# A nanobody against the terminal helix of a bacterial acetyltransferase

A leucine in a helix near the end of the target chain lies at the centre of this binding site, offering a hydrophobic side chain among largely polar neighbours. The target is bacterial 2,3,4,5-tetrahydropyridine-2,6-dicarboxylate N-acetyltransferase, possibly only one domain of it, and the binder is a nanobody (VHH) of 119 residues. Every structure and binding outcome described here is computed, and none is measured.

Target sequence: MIQSLGSHCPSIDPTAFVAENATLVGKVSVGPGASVWYGAVLRADLAAIQVGAGSNIQDNCVLHLDEGMPCLVGEGVTVGHGAILHGCTIEDNCLIGMGAILLNGAVIGRDSMVGAGALITQNTVIPAGSLVLGSPAKVKRMLTPEEVESIRRSAQEYRQMAALHQVGK

Starting nanobody: QVKLEESGGGLVQAGRSLRLSCAASEHLFSLYRMGWFRQAPGKERESVAVIRIEDDGTSYADSVKGRFTISRDNAKKTLYLQMNSLKPEDTAVYYCAAISKSDRHRISWGQGTQVTVSS

The two are predicted to dock like this:
């Protein structure tokens, strides 16, 4: 379901994949080559949601926000199944583990990996290149160059999968 | 997991045609989606053409629209890519891809077939 709220309509790049049962409401932008998977809910009723180029919002993710606190997803980001992003910013080339919860004002620095089920509390700023685990989450170490490259490969694989799901546009 | 085997690649002069074939180890109706991807040296593997097995809905990359046609033969368990008016920029390894109905989270890939288009 793609639904406008007043003058605020979801803006979806023609090359993006949005699953038929995903819900996009209000001021949502979905960039080139990005994908929004089955059952995901992106509700931009109080501020904007932005999904950068080549990013994937996997099955059953929830993106929401508060007034003045947009949800911003950079380029080449993987957001794992069932993650909850609420008023947070994820910089380029991050992997957000399945079931992770990111709260208002959290910032995930580029090239970072957030572990499955991690809780990123309000206003937490995670440095670039971090491995972040736990509830509440802590930076455990820096990612290796191979791990940073694996994040890029994961996003690439999701773009390939999205192309196979996108038929008859 | 379905096994895919491509054939029909080779060296061809620009402006000519090739037809690629992809033999599947399973009946095509067990598959959710099939398609052709290609990868040129130093570039990311990109989608070329995709077909929905249920109703033959198709999608093509802009760079191949009007020149390439995806099709299938259910009796032969085979996917085809007819490539007409080939250009040097079509030079790549071409891969058959499929998603089975029983495992929608994993792409099955063939080993690829080289297509080289000389000017």
């Amino acid at each position: 379901m793609i639904q406008s709220l007043g003058s605020h309509c979801p803006s979806i790049d023609p090359t993006a994949f949005v699953a038929e049962n995903a819900t996009l409401v209000g001021k949502v932008s979905v960039g080139p080559g990005a994908s929004v998977w089955y059952g995901a809910v992106l509700r931009a009723d109080l501020a904007a949601i932005q999904v950068g180029a080549g990013s994937n919002i996997q099955d059953n993710c929830v993106l929401h926000l508060d007034e003045g606190m947009p949800c911003l997803v950079g380029e080449g980001v993987t957001v794992g199944h069932g993650a909850i992003l609420h008023g947070c910013t994820i910089e380029d080339n991050c992997l957000i583990g399945m079931g992770a919860i990111l709260l208002n004002g959290a910032v995930i620095g580029r090239d970072s990996m957030v572990g499955a089920g991690a809780l990123i509390t309000q206003n937490t700023v995670i440095p670039a290149g971090s491995l972040v685990l736990g509830s509440p989450a802590k930076v455990k170490r820096m990612l290796t160059p191979e791990e940073v490259e694996s994040i890029r490969r994961s996003a690439q694989e999701y773009r390939q999968m999205a192309a196979l799901h996108q038929v008859g546009k | 997991q379905v096994k895919l085997e491509e054939s029909g690649g080779g060296l061809v002069q620009a402006g000519r045609s090739l037809r690629l074939s992809c033999a599947a180890s399973e009946h095509l109706f067990s598959l959710y989606r099939m398609g052709w991807f290609r990868q040129a040296p130093g570039k990311e593997r990109e989608s070329v053409a995709v077909i929905r097995i249920e109703d033959d809905g198709t999608s093509y990359a802009d760079s191949v629209k009007g020149r390439f046609t995806i099709s299938r033969d259910n009796a032969k368990k085979t996917l085809y890519l007819q490539m007409n008016s080939l250009k040097p920029e079509d030079t790549a390894v071409y891969y058959c891809a499929a998603i089975s109905k029983s495992d929608r989270h994993r792409i099955s890939w063939g080993q690829g077939t080289q297509v080289t288009v000389s000017s």

Numbering runs sequentially along each chain and follows no antibody scheme. The leucine is target L164, in a helical stretch from Q156 to Q166 that leads into a loop at V167 and G168. In the starting model, binder R33, F37, V50, A97, I99 and I107 surround it. Along the helix, binder E44 forms a salt bridge with target R159, W109 rests against target Q160, and Y32 meets target H165. The binder's CDR2 loop faces V167 and G168.

Each candidate carries one or more swaps in the nanobody and is compared with the parent sequence, meaning the best design up to that point.

## CDR3 and the face of the helix

The first candidate combines R33Y in CDR1 with I99W in CDR3, and its predicted affinity is far lower. In the parent, R33 lies against target L164 and hydrogen-bonds to its backbone, while I99 contacts target M161 and L164. The candidate has no reliable bound pose, so its new contacts are unknown. Aromatic rings at both positions may crowd the helix, but the effects of the swaps cannot be separated.

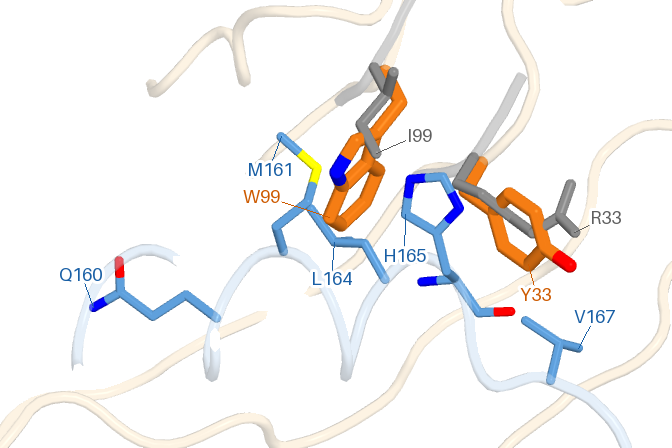
R33Y and I99W laid onto the earlier design's pose, with old side chains in gray, new ones in orange, and target residues including M161, L164 and H165 in blue. The close-ups each come from a single predicted structure, whose polar contacts are dashed; the discussion ignores those that don't recur across predictions.

R106K, in CDR3, is predicted to destabilize the complex severely. R106 only grazes target M161, and lysine preserves its positive charge, yet the model can no longer place the nanobody with confidence. So marginal a contact does not explain the result.

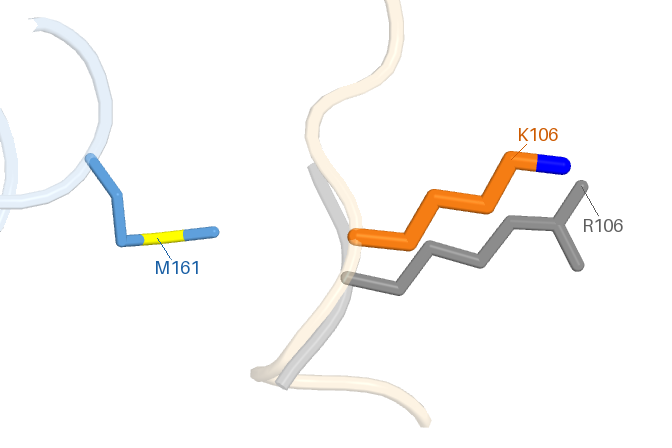
R106K beside target M161.

With I107R, the modelled interface deteriorates sharply. I107 of CDR3 sits against target Q160, M161 and L164, and no dependable pose is found once arginine replaces it. A long, charged side chain is probably a poor match for the nonpolar surface of the methionine and leucine.

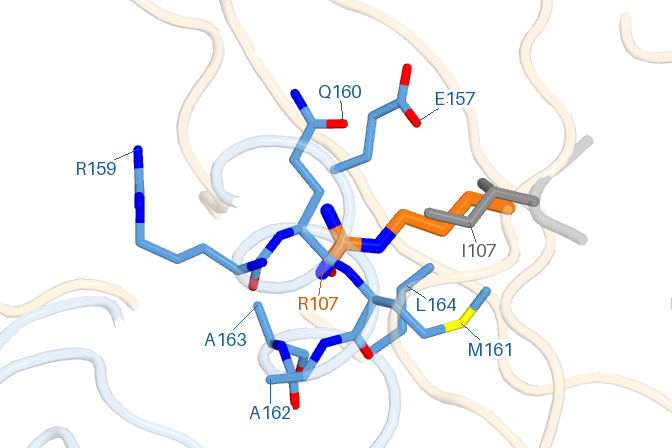
I107R laid onto the earlier design's pose, near target Q160, M161 and L164.

Pairing T58L in CDR2 with I99Y is expected to hurt greatly. The parent has a main-chain hydrogen bond between T58 and target G168, along with the contacts of I99 to M161 and L164, whereas the candidate's placement is uncertain. Leucine could in principle make the same backbone bond, which casts some suspicion on the bulky tyrosine, although neither swap is tested alone.

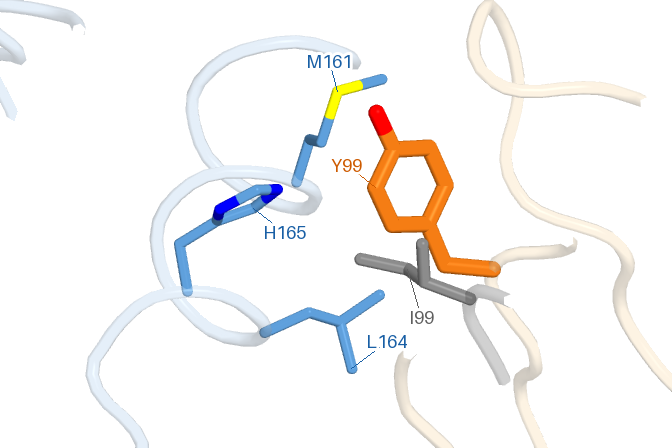
I99Y, one of the paired swaps, near target M161, L164 and H165.

Predicted affinity is also far lower for I107V. Valine keeps the hydrophobic, branched character of isoleucine and is only one carbon smaller, but the arrangement against target Q160, M161 and L164 gives way to an unreliable pose. Together with the arginine result, this suggests that position 107 needs reach as well as nonpolar character. The parent is still the starting sequence.

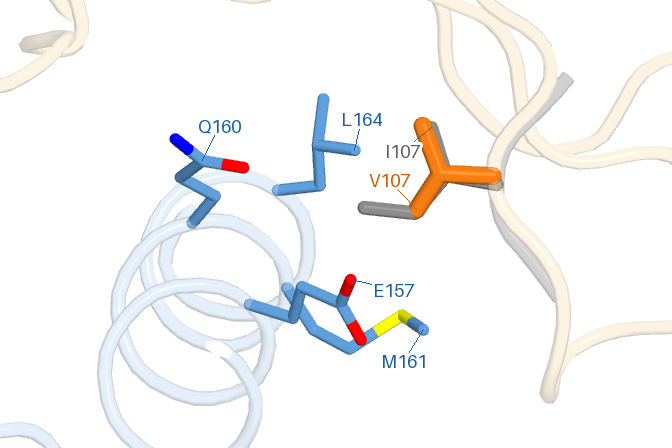
I107V with target E157, Q160, M161 and L164.

The swap I99L is predicted to stabilize the complex. Leucine contacts target M161 and L164, just as isoleucine does, and elsewhere binder R52 gains a hydrogen bond to the backbone of target V167. The two side chains have the same volume, but leucine branches one carbon farther from the main chain. That shape may fit the helix more comfortably and let the nanobody settle slightly differently. I99L is carried forward into the parent sequence.

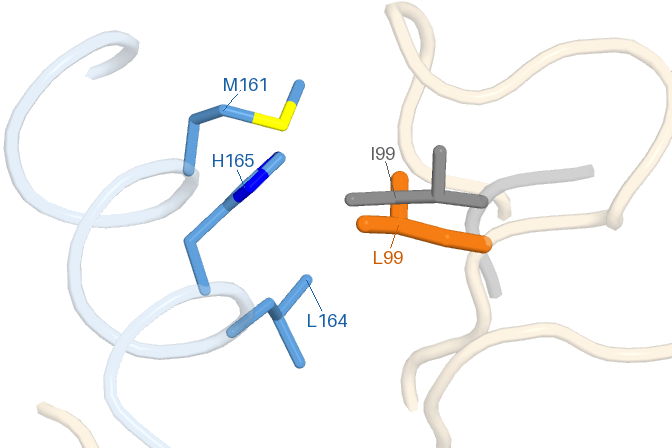
I99L alongside target M161, L164 and H165.

## CDR2 and the loop beyond the helix

For V50S, predicted affinity is lower. V50 of CDR2 spans target L164 and V167, whereas serine retains the contact with L164 and loses the one with V167. A small hydroxyl-bearing side chain seems less able to fill the space between these aliphatic residues, and valine stays.

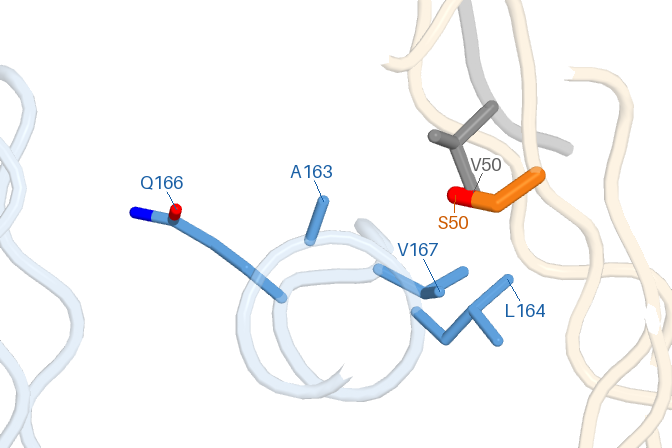
V50S near target L164 and V167.

The modelled interface improves with G57I, also in CDR2. Glycine only brushes target V167, and isoleucine makes similarly faint contact with V167 and G168. Other interactions shift: the backbone of binder R104 gains a hydrogen bond to target H165, while R52 loses its bond to V167. With so little direct contact, the benefit may come from restricting a flexible glycine position and altering how the loops sit. The parent sequence now carries I99L and G57I.

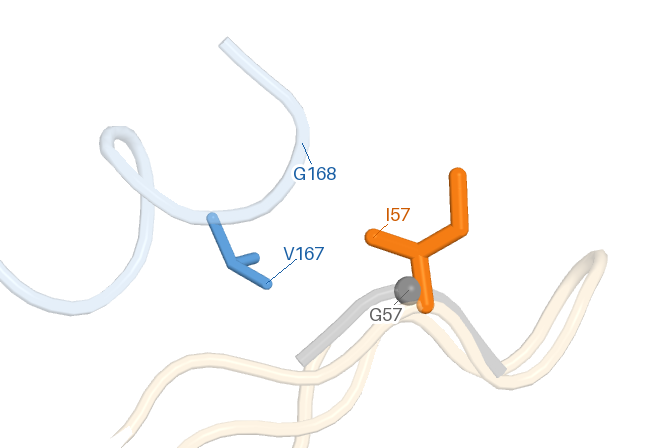
G57I next to target V167 and G168.

## The surface from M161 to V167

L99F is expected to hurt badly. Leucine lies against target M161 and L164, but the phenylalanine candidate cannot be positioned reliably. Here an aromatic residue at 99 is tested alone, and hydrophobicity is evidently not enough. The ring is probably too large or too flat for the space, a reading consistent with the earlier tryptophan and tyrosine candidates.

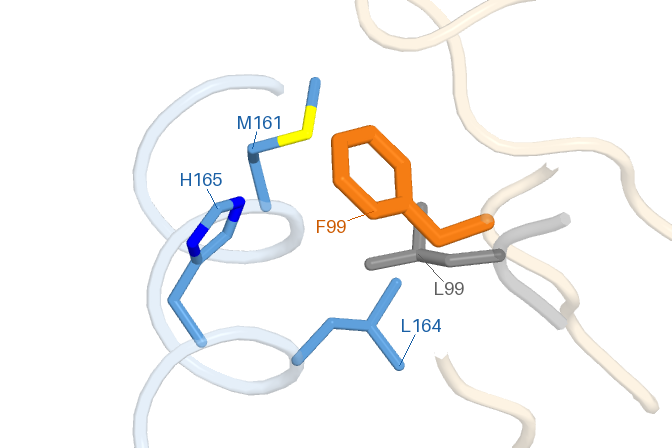
L99F with target M161, L164 and H165.

When R33V is made together with S59D, predicted affinity is higher. R33, which in this parent touches both target L164 and V167 and hydrogen-bonds to the L164 backbone, gives way to a valine that contacts only L164. At position 59 in CDR2, aspartate lies against V167 as serine does. Meanwhile, binder R52 recovers its hydrogen bond to the V167 backbone and also comes to rest against that residue.

One possible explanation is that shortening residue 33 leaves room for R52 while keeping a nonpolar contact with L164. This candidate cannot apportion the gain between the swaps, though it shows that the R33 hydrogen bond can be given up. Both join the parent sequence.

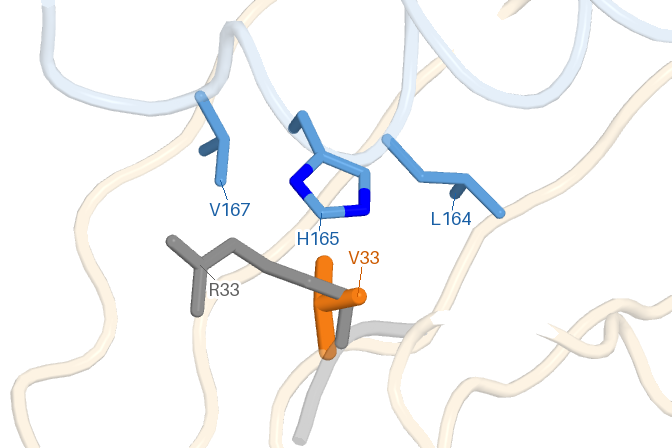
R33V, made together with S59D, near target L164, H165 and V167.

V33T is predicted to destabilize the complex strongly. Threonine still touches target L164, but R52 no longer lies against target V167. Because threonine is nearly the shape of valine, with a hydroxyl in place of a methyl, polarity is the likely cause. A hydroxyl tucked against a leucine may give up water without finding a new hydrogen-bonding partner.

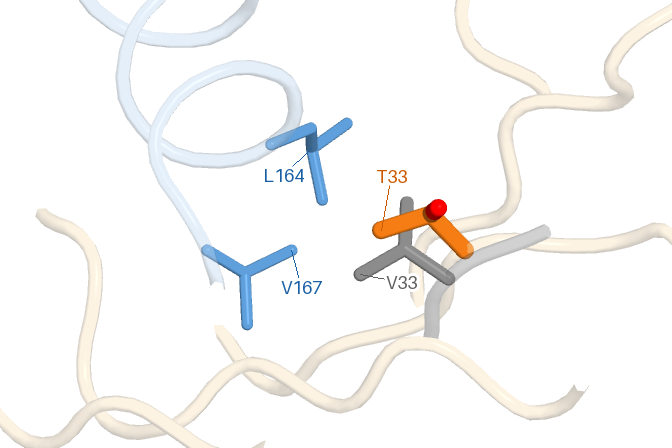
V33T beside target L164 and V167.

D59N leaves predicted affinity essentially unchanged. Asparagine contacts target V167 just as aspartate does, so the negative charge appears to contribute little. The parent keeps D59.

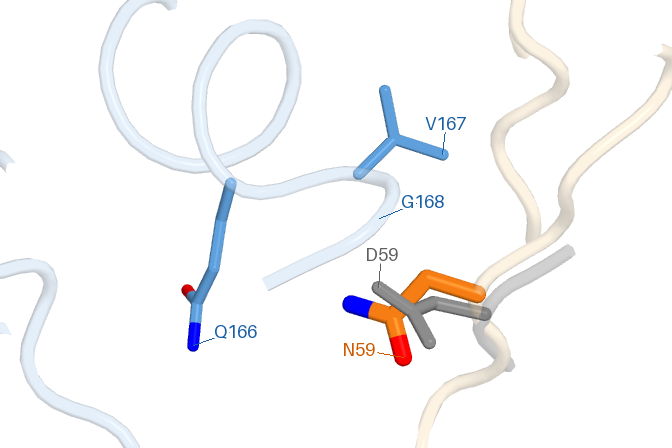
D59N near target Q166, V167 and G168.

The modelled interface deteriorates greatly with R52L. Arginine both rests on target V167 and hydrogen-bonds to its backbone. Leucine contacts V167 and G168, and binder R45 newly meets target Q160, but the hydrogen bond is gone. Backbone carbonyls just beyond the end of a helix often lack partners, and an arginine can serve them in a way that leucine cannot. The added contacts apparently do not make up for that loss.

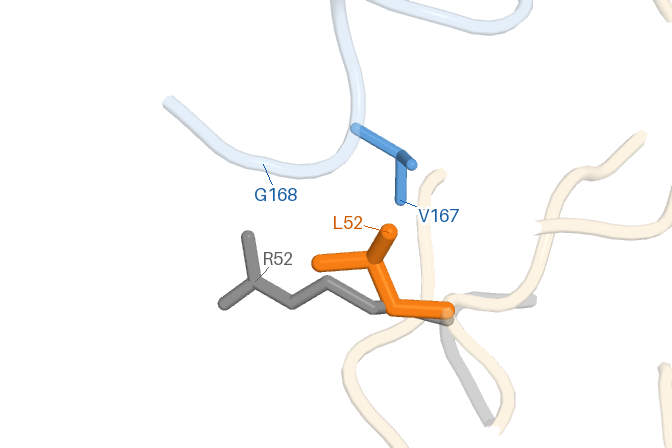
R52L with target V167 and G168.

## The CDR3 contact and the CDR2 rim

For L99N, predicted affinity falls steeply. Asparagine keeps the contact with target M161 but loses the one that leucine makes with L164. Its branching resembles that of leucine, so the polar amide and somewhat smaller size are the probable reasons for its poor fit to this nonpolar patch.

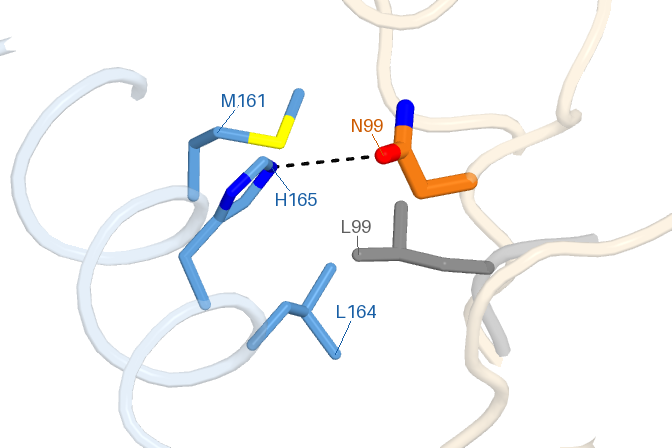
L99N near target M161, L164 and H165.

D59Q is expected neither to help nor to hurt appreciably. Aspartate sits against target V167, while the longer glutamine only skims Q166, V167 and G168. Since loosening this contact has no clear cost, position 59 looks peripheral, and the parent is retained.

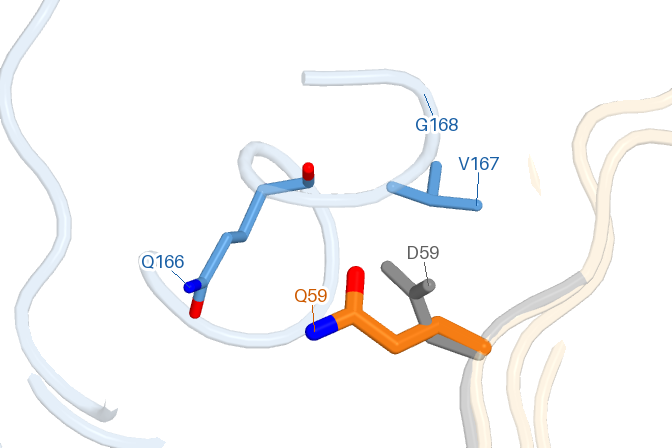
D59Q beside target Q166, V167 and G168.

With I57V, the modelled interface is about as good as the parent's. Both side chains make only glancing contact with target V167 and G168. The result fits the idea that a branched residue here acts mainly on the shape of the loop, for which the extra carbon would matter little. Isoleucine remains in place.

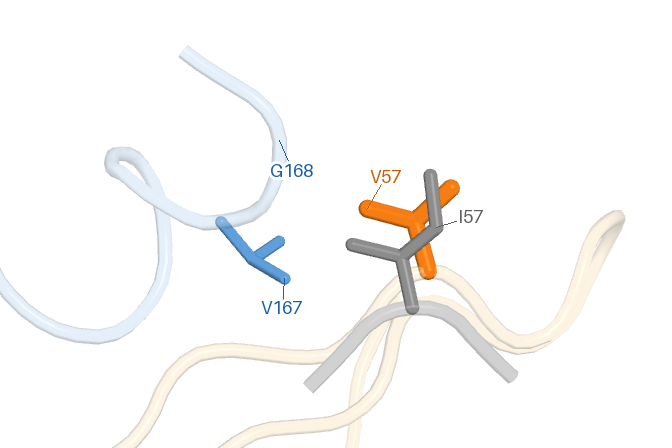
I57V next to target V167 and G168.

L99I restores the starting residue, and predicted affinity is lower. Both isomers contact target M161 and L164, so the identity of their partners does not account for the difference. The preference for leucine nevertheless holds after the changes at 33, 57 and 59, which supports the inference that the position of the branch matters.

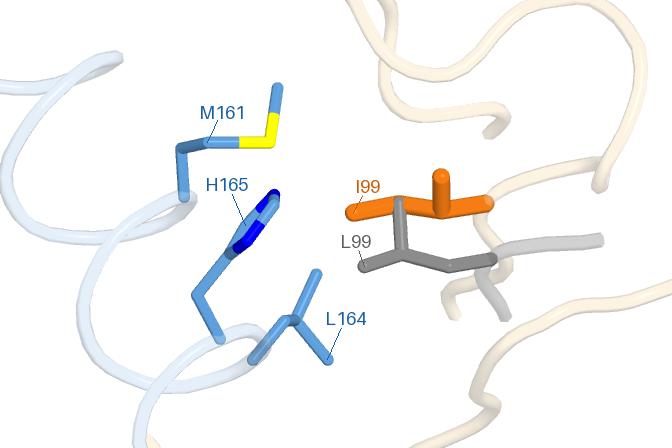
L99I alongside target M161, L164 and H165.

## The interface as a whole

The best design carries R33V, G57I, S59D and I99L. Its predicted affinity is far higher than that of the starting nanobody, although confidence in the modelled interface is only moderate.

Final nanobody: QVKLEESGGGLVQAGRSLRLSCAASEHLFSLYVMGWFRQAPGKERESVAVIRIEDDITDYADSVKGRFTISRDNAKKTLYLQMNSLKPEDTAVYYCAALSKSDRHRISWGQGTQVTVSS

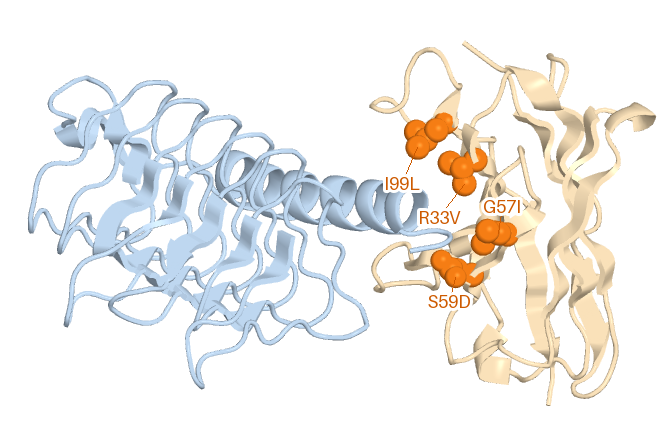
The whole final complex, with the target in pale blue, the binder in pale orange, and side chains that differ from the start as orange spheres.

The predictions favor a close-fitting nonpolar enclosure for target L164, formed by binder V33, F37, V50, L99 and I107. Leucine is preferred at 99 and isoleucine at 107, where both also meet target M161. Valine suits 33 and 50, and at 50 it reaches across to target V167. Binder F37, the W109 contact with target Q160 and the E44 salt bridge to target R159 persist in the final model, but they are never varied, so their importance is untested.

At the end of the helix, the models favor an arginine at binder position 52 that can hydrogen-bond to the backbone of target V167, with the backbone of binder R104 bonding to target H165 nearby. The rim is more tolerant: isoleucine or valine serves at 57, and aspartate, asparagine or glutamine at 59.

The predictions argue against aromatic bulk at 99, polar swaps that put threonine at 33, serine at 50 or asparagine at 99, a charged or shortened side chain at 107, and leucine at 52. They also favor keeping R106, for reasons its contacts leave unclear. Around L164, the modelled site rewards aliphatic side chains of closely matched size and shape.